# Fitting a nanobody to a ferredoxin surface

This site posed a problem of mixed chemistry. Exposed valines, prolines and a phenylalanine lay among arginines and lysines, so a binder had to cover nonpolar surface without stranding the charges beside it. The target was the ferredoxin subunit of a non-heme iron oxygenase from Alphaproteobacteria.

Target: MAQIEGAFQRVARADELAEGAQRLIEVAGQRLLLCRSEGQVFAVQNRCTHDHEQLAGGVVRKCTIVCPYHGARFSLKTGAPFGPPAFEPLDTFPVREIDGHIEVGTAPTGR

Starting nanobody: DVQLVESGGGLVQAGGSLGLSCAASGTISDDYFAGWYRQAPGKQREMVATSFSDDLTIYADSAKGRFTISRDNAKNTVYLQMNSLKPEDTAVYYCNYFVFLSEDESDNYWGQGTQVTVSS

Modelled complex:
């Protein structure tokens, strides 16, 4: 059973985030990217660990986000990079869907 | 297992052109990202161009207008046409296939690289 760490913040209606879509959100002062892929919703830091540019505007596919600037690729599930040019993972954040809404935890997963 | 073979590198004068190709051997699903990355001495590897399975392409700013990525899915081959080459394009060029094998399984394949040297 996953332990709940910190509070959750309601960020969007579930029906407003289509497959492959992304939405820039702010949770507790942090800029996060909300993505739907393969029916699941993920929240990751918006800052690419390779070039520190935004991930928003990149390609979301197969639970993977591709940075629009230098093509760094990351797992939306774990934040793990898929090799060059990125070598450091993204922070990921807990996500839940409750009563037709998406809520995001304020603390990174695994901290 | 998938093996990638790059070809087409070499030495060229500034303003010249080179075509790179990368043939993938072995079984590949039709669901993949294929692209070209490069690494100059002392620098991190960077994307040059990526072609997605749905024909979307993206280019690094340094490549736009000069380089063209294309592919032939029947031959499992991706190409990079490089025109108007500059000394700054000197690097080892790597092809990359990121292949989606199943719902939760993927593999990332890199070629061994081909040297491109652009003389002034």
């Amino acid at each position: 059973m996953a332990q709940i760490e910190g509070a959750f913040q309601r960020v969007a209606r579930a029906d407003e985030l289509a497959e492959g879509a992304q939405r820039l959100i702010e949770v507790a002062g942090q800029r996060l990217l909300l993505c739907r892929s393969e029916g699941q919703v993920f929240a990751v830091q918006n800052r690419c660990t390779h070039d520190h540019e935004q991930l928003a505007g990149g390609v979301v596919r197969k639970c993977t986000i591709v940075c629009p600037y230098h093509g760094a690729r990351f797992s939306l599930k774990t934040g793990a990079p898929f090799g060059p040019p990125a070598f450091e993972p993204l922070d990921t954040f807990p996500v839940r869907e409750i009563d037709g809404h998406i809520e995001v935890g304020t603390a990174p997963t695994g901290r | 297992d998938v093996q990638l073979v790059e070809s087409g590198g070499g030495l060229v004068q500034a303003g010249g052109s080179l075509g790179l190709s990368c043939a993938a051997s072995g079984t590949i699903s039709d669901d993949y990202f294929a692209g070209w990355y490069r690494q100059a001495p002392g620098k991190q590897r960077e994307m040059v161009a990526t072609s997605f399975s749905d024909d979307l392409t993206i280019y690094a700013d340094s490549a736009k207008g000069r380089f063209t990525i294309s592919r032939d899915n029947a031959k499992n081959t991706v190409y990079l046409q490089m025109n108007s080459l500059k000394p700054e394009d000197t690097a080892v060029y790597y092809c990359n296939y990121f292949v989606f094998l199943s719902e939760d399984e993927s593999d990332n394949y890199w070629g061994q690289g081909t040297q491109v040297t652009v003389s002034s």

Numbering runs sequentially along each chain, without an antibody scheme. All structures and binding effects here were computed, and only experiments could confirm them. Each mutant was compared with the parent, the best design up to that point.

## CDR2 and the valine patch

Grafting I58F onto the parent loosened its predicted grip. In CDR2, isoleucine had only grazed target V66 and C67, whereas phenylalanine packed against V66, P68, H70 and G71. Binder Y37 traded its hydrogen bond to the target G71 backbone for others, and binder F33 left target R61, suggesting that the ring fitted only by disturbing its neighbours.

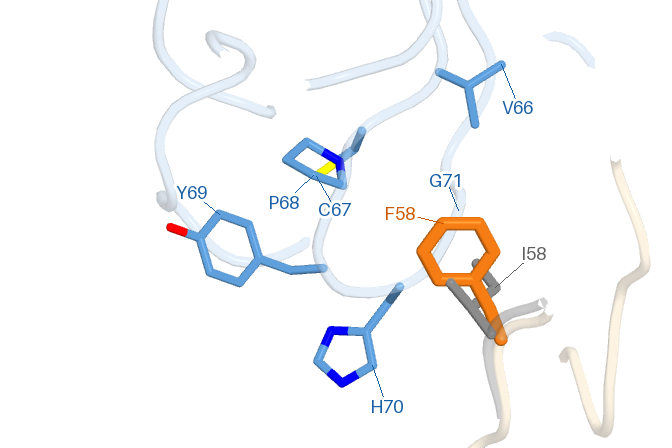
I58F near target V66, P68 and H70, with the old binder laid onto the new pose, the old side chain gray, the new one orange and target residues blue. Throughout, dashed lines are the polar contacts of just the one model drawn; some don't hold up in repeat predictions, and the text doesn't count them.

Bearing F52W/L56R/I58V, the binder was predicted to bind less strongly. In CDR2, F52 had covered target V59 and V66, and L56 had touched V59. The mutant had no reliable pose, though extra bulk and a charge may have suited these valines poorly.

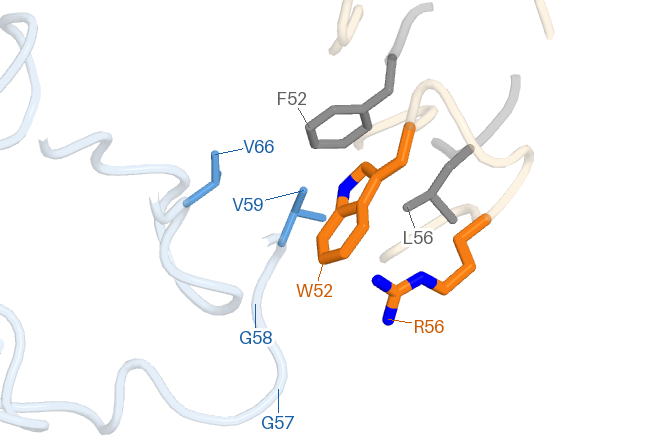
F52W and L56R beside target V59 and V66.

## CDR3 and CDR1 along the basic residues

Our model estimated that N96Y/F98M/F100Y greatly diminished binding. These CDR3 positions had supplied, respectively, a hydrogen bond to target R73 and packing on F82 and K62. With three swaps and no dependable placement, the loss could not be assigned.

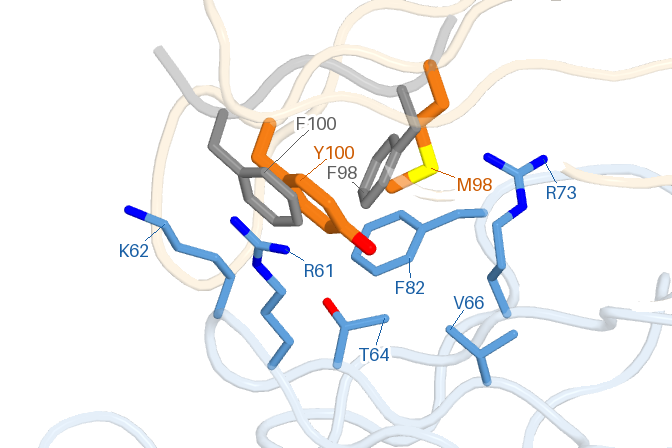
F98M and F100Y among target K62, R73 and F82.

For the N108Y mutant, expected binding was weaker than the parent's. The CDR3 asparagine had hydrogen-bonded to the backbone of target F82. Tyrosine's position was uncertain, but its ring probably could not reproduce that short polar link.

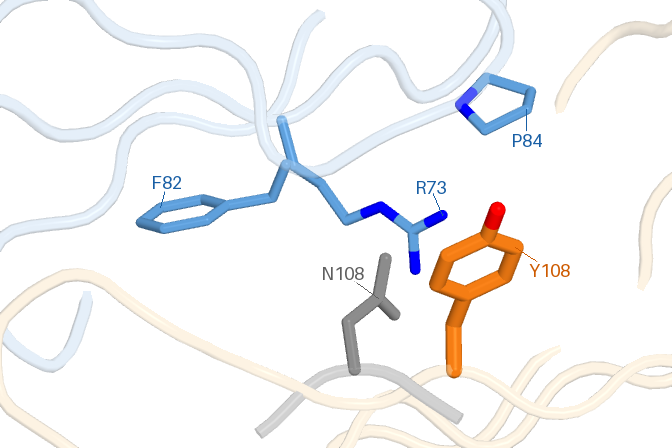
N108Y near target R73, F82 and P84.

The calculations placed D31S/N96V far below the parent. D31 in CDR1 had formed salt bridges with target R61 and K62, and N96 had bonded to R73. No clear pose emerged, but serine lacks the charge and valine the amide, so either loss may have mattered.

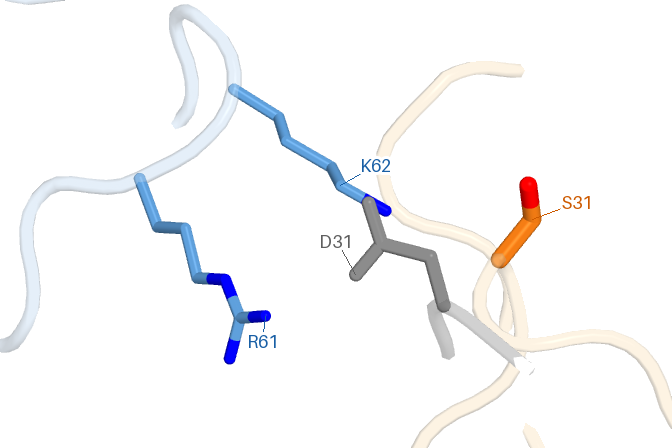
D31S beside target R61 and K62.

The F33Y/N108G change seemed to hurt predicted binding. F33 in CDR1 had rested on target R61, T64 and V66. The swaps added a hydroxyl there and removed the amide at binder position 108, and the unresolved pose left their effects inseparable.

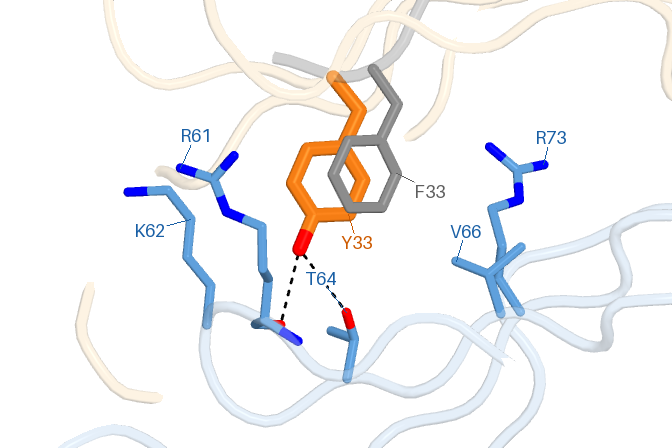
F33Y near target R61, T64 and V66.

## The loops around target R61, K62 and F82

Grafting S53D/I58L onto the parent improved its predicted grip. In CDR2, serine's hydrogen bond to target R61 gave way to an aspartate salt bridge with K62. Leucine packed on target V59 and P68, where isoleucine had made only glancing contact with the patch. Charge pairing and a better aliphatic fit were both plausible causes, and this mutant became the parent.

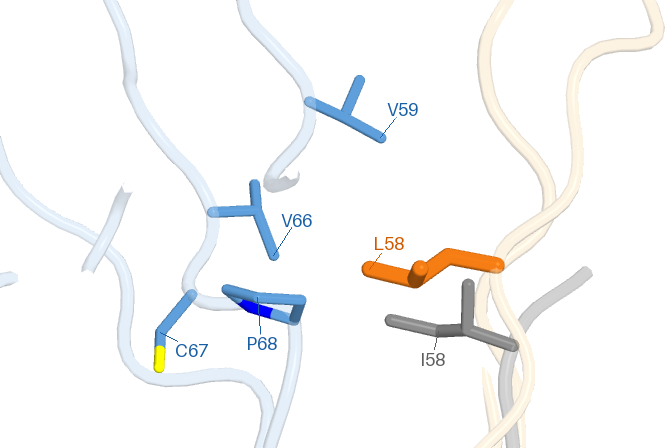
I58L among target V59, V66 and P68.

Bearing D54Y/L56Y/N108E, the binder was expected to bind far less strongly. D54 in CDR2 had paired with target R61, L56 had packed on V59, and N108 had bonded to the F82 backbone. Tyrosine could not keep the salt bridge, but without a trustworthy pose that explanation remained tentative.

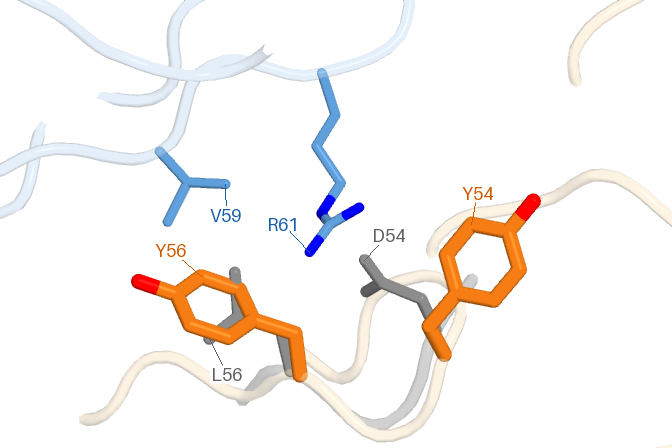
D54Y and L56Y beside target V59 and R61.

Our model estimated that S29P/F98L/L101I boosted binding. Leucine 98 packed on target F82 as phenylalanine had, while positions 29 in CDR1 and 101 in CDR3 stayed without lasting target contact. Binder F52 gained target R61, L58 lost P68, and D53 now packed on K62 without a salt bridge. These shifts did not clearly explain the gain, and all three swaps were carried forward.

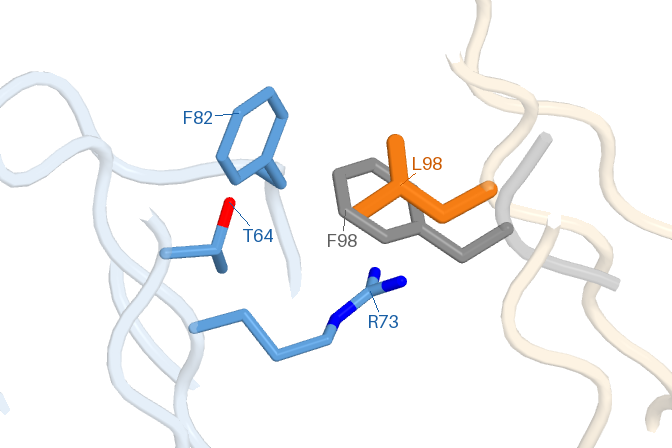
F98L near target T64, R73 and F82.

For the F52V/L56F mutant, expected binding was much weaker than the parent's. Valine 52 kept target V59 and R61 but no longer reached V66, while phenylalanine 56 stayed on V59. Binder D53 replaced D54 as the partner of target R61. Shrinking one CDR2 side chain while enlarging another may have spoiled the fit over the valines.

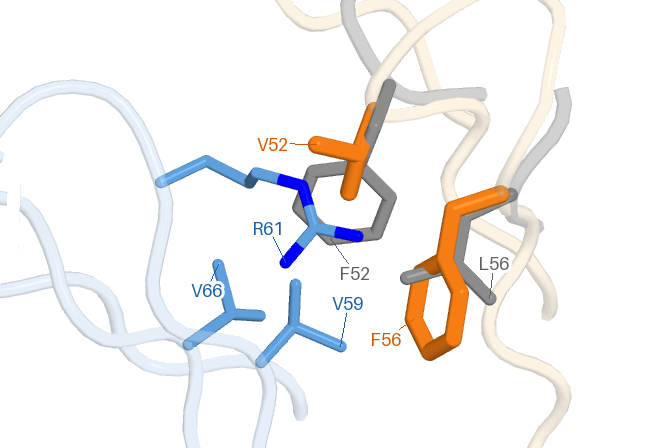
F52V and L56F over target V59, R61 and V66.

## CDR3 beside target R73

The calculations ranked D53N/N108Y far below the parent. Asparagine 53 lost aspartate's contact with target K62, and tyrosine 108 exchanged the backbone hydrogen bond for packing on target F82 and G83. Binder Y37 also lost its bond to R73. N108Y alone had already fared poorly, so neutralising D53 was not necessarily responsible.

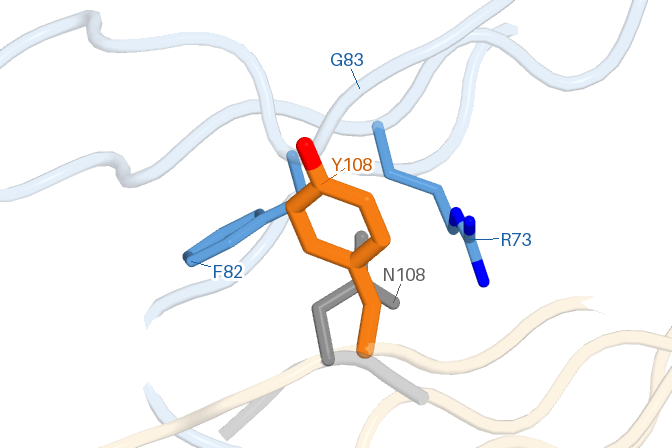
N108Y beside target R73, F82 and G83.

The N108D change seemed to help predicted binding. Asparagine's hydrogen bond to the target F82 backbone was replaced by a salt bridge with R73. Binder F33 gained target V66 and Y37 gained G71, although R45 left P84. Because aspartate is nearly the same size as asparagine, this single swap pointed to charge as the benefit. It joined the parent.

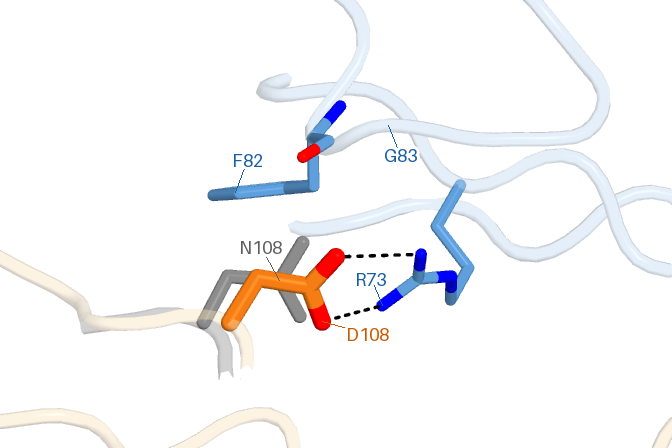
N108D beside target R73, F82 and G83.

Grafting F100S/D108I onto the parent sharply loosened its predicted grip. Serine 100 lost the ring's packing on target K62, and isoleucine 108 touched F82 instead of pairing with R73. The new nonpolar contact apparently could not repay the combined losses.

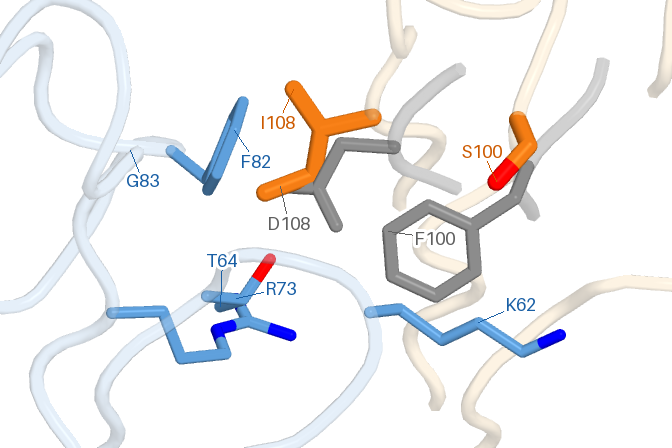
F100S and D108I among target K62, R73 and F82.

## The rim of the interface

Bearing L58F, the binder was predicted to bind far less strongly. The ring kept leucine's contact with target V59 and added P68, but binder F33 lost target V66, E46 lost H70 and F52 lost R61. Phenylalanine had now scored poorly here against both isoleucine and leucine, suggesting that its bulk displaced useful packing nearby.

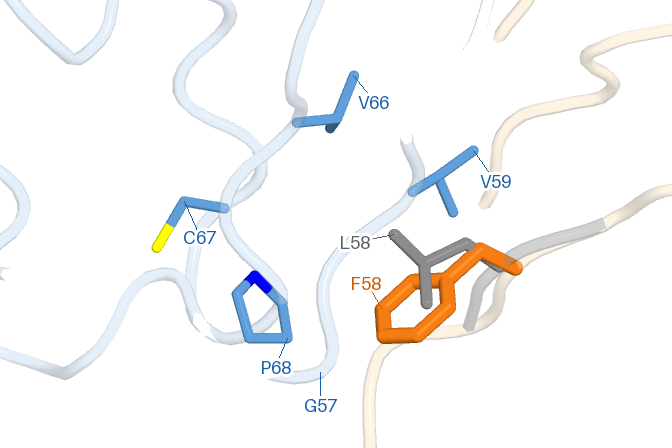
L58F among target V59, V66 and P68.

Our model estimated that L56F diminished binding. Leucine had touched only target V59, while the ring also reached V60 and R61. Binder F52, however, slipped off both V59 and V66, so the wider contact probably came at its expense.

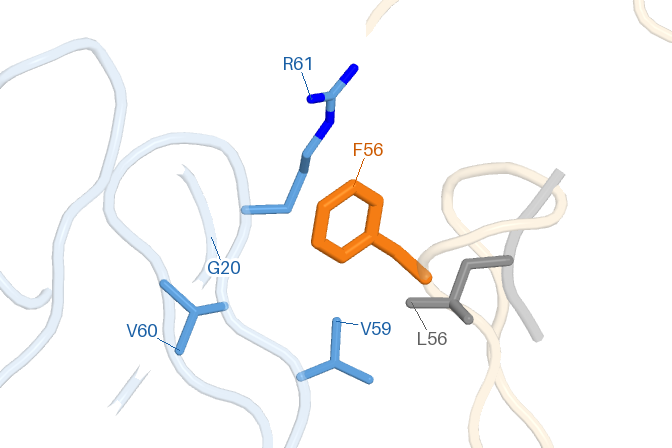
L56F against target V59, V60 and R61.

For the D31E/L98G mutant, expected binding was far weaker than the parent's. D31 had packed and paired with target K62, and L98 had covered F82. Glutamate kept the charge on a longer arm, whereas glycine removed a side chain and may have loosened CDR3. No pose was convincing enough to separate these effects.

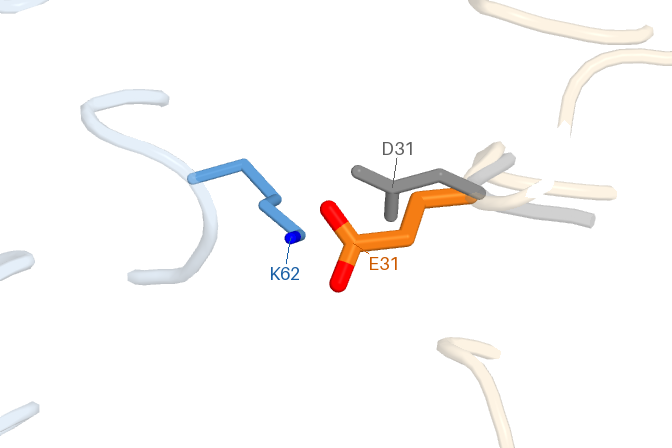
D31E near target K62, with the mutant laid onto the parent's pose.

The calculations put D53F/S106R below the parent. Phenylalanine 53 still packed on target K62. In CDR3, serine 106 had merely brushed target F82, while arginine packed on it and hydrogen-bonded to the K62 backbone. Yet binder Y37 lost its bond to target R73, and F33 and F52 each lost a contact. Removing an acid and adding a base may also have been costly against this basic surface.

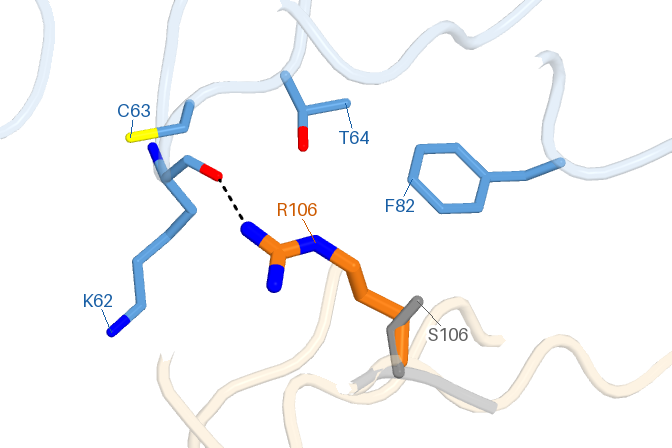
S106R near target K62, T64 and F82.

The E105Y change seemed to do nothing to predicted binding. Neither side chain at this CDR3 position held a lasting contact with the target, which probably explained the indifference. The parent was retained.

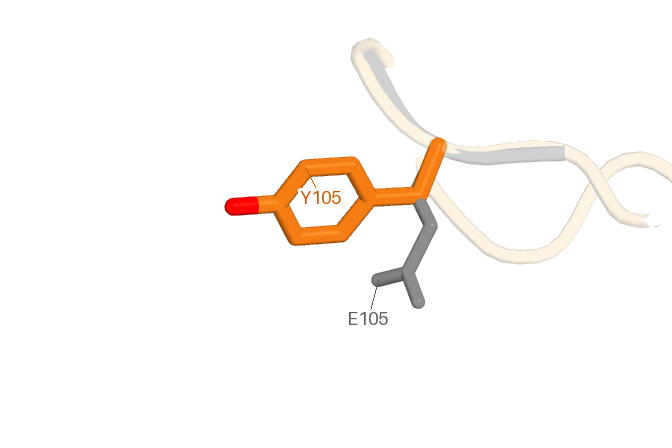
E105Y, with no target residue close enough to be drawn.

## What the target wants

The best design carried S29P/S53D/I58L/F98L/L101I/N108D. It had a confidently modelled interface and was predicted to bind far better than the start.

Final nanobody: DVQLVESGGGLVQAGGSLGLSCAASGTIPDDYFAGWYRQAPGKQREMVATSFDDDLTLYADSAKGRFTISRDNAKNTVYLQMNSLKPEDTAVYYCNYLVFISEDESDDYWGQGTQVTVSS

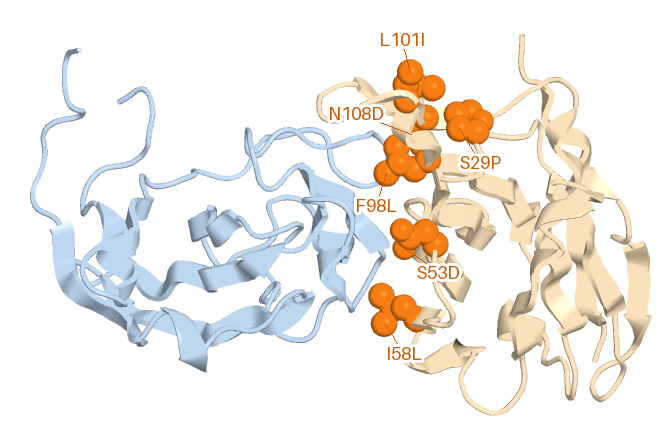
The final complex, with the target pale blue, the binder pale orange and side chains that differ from the start as orange spheres.

The predictions favored acids facing the target's basic residues. The clearest case was binder D108 opposite target R73, the only improvement isolated by a single swap. Binder D31 paired with target K62, D54 with R61, and E103 and D104 with K77, although these were not tested individually.

Over target V59 and V66, the favored arrangement was aromatic binder F33 and F52 flanked by leucines at 56 and 58. Binder L98 covered target F82, F100 lay on K62, and N96 offered R73 a hydrogen bond. The unchanged framework completed the interface, with binder Y37 on target G71 and R73, Q44 on H50, M47 on H70 and W110 on P84.

The predictions argued against phenylalanine at binder positions 56 and 58, tyrosine at 108, and combinations that stripped away acids or packing side chains. Added contacts were a poor guide when neighbouring residues lost their own.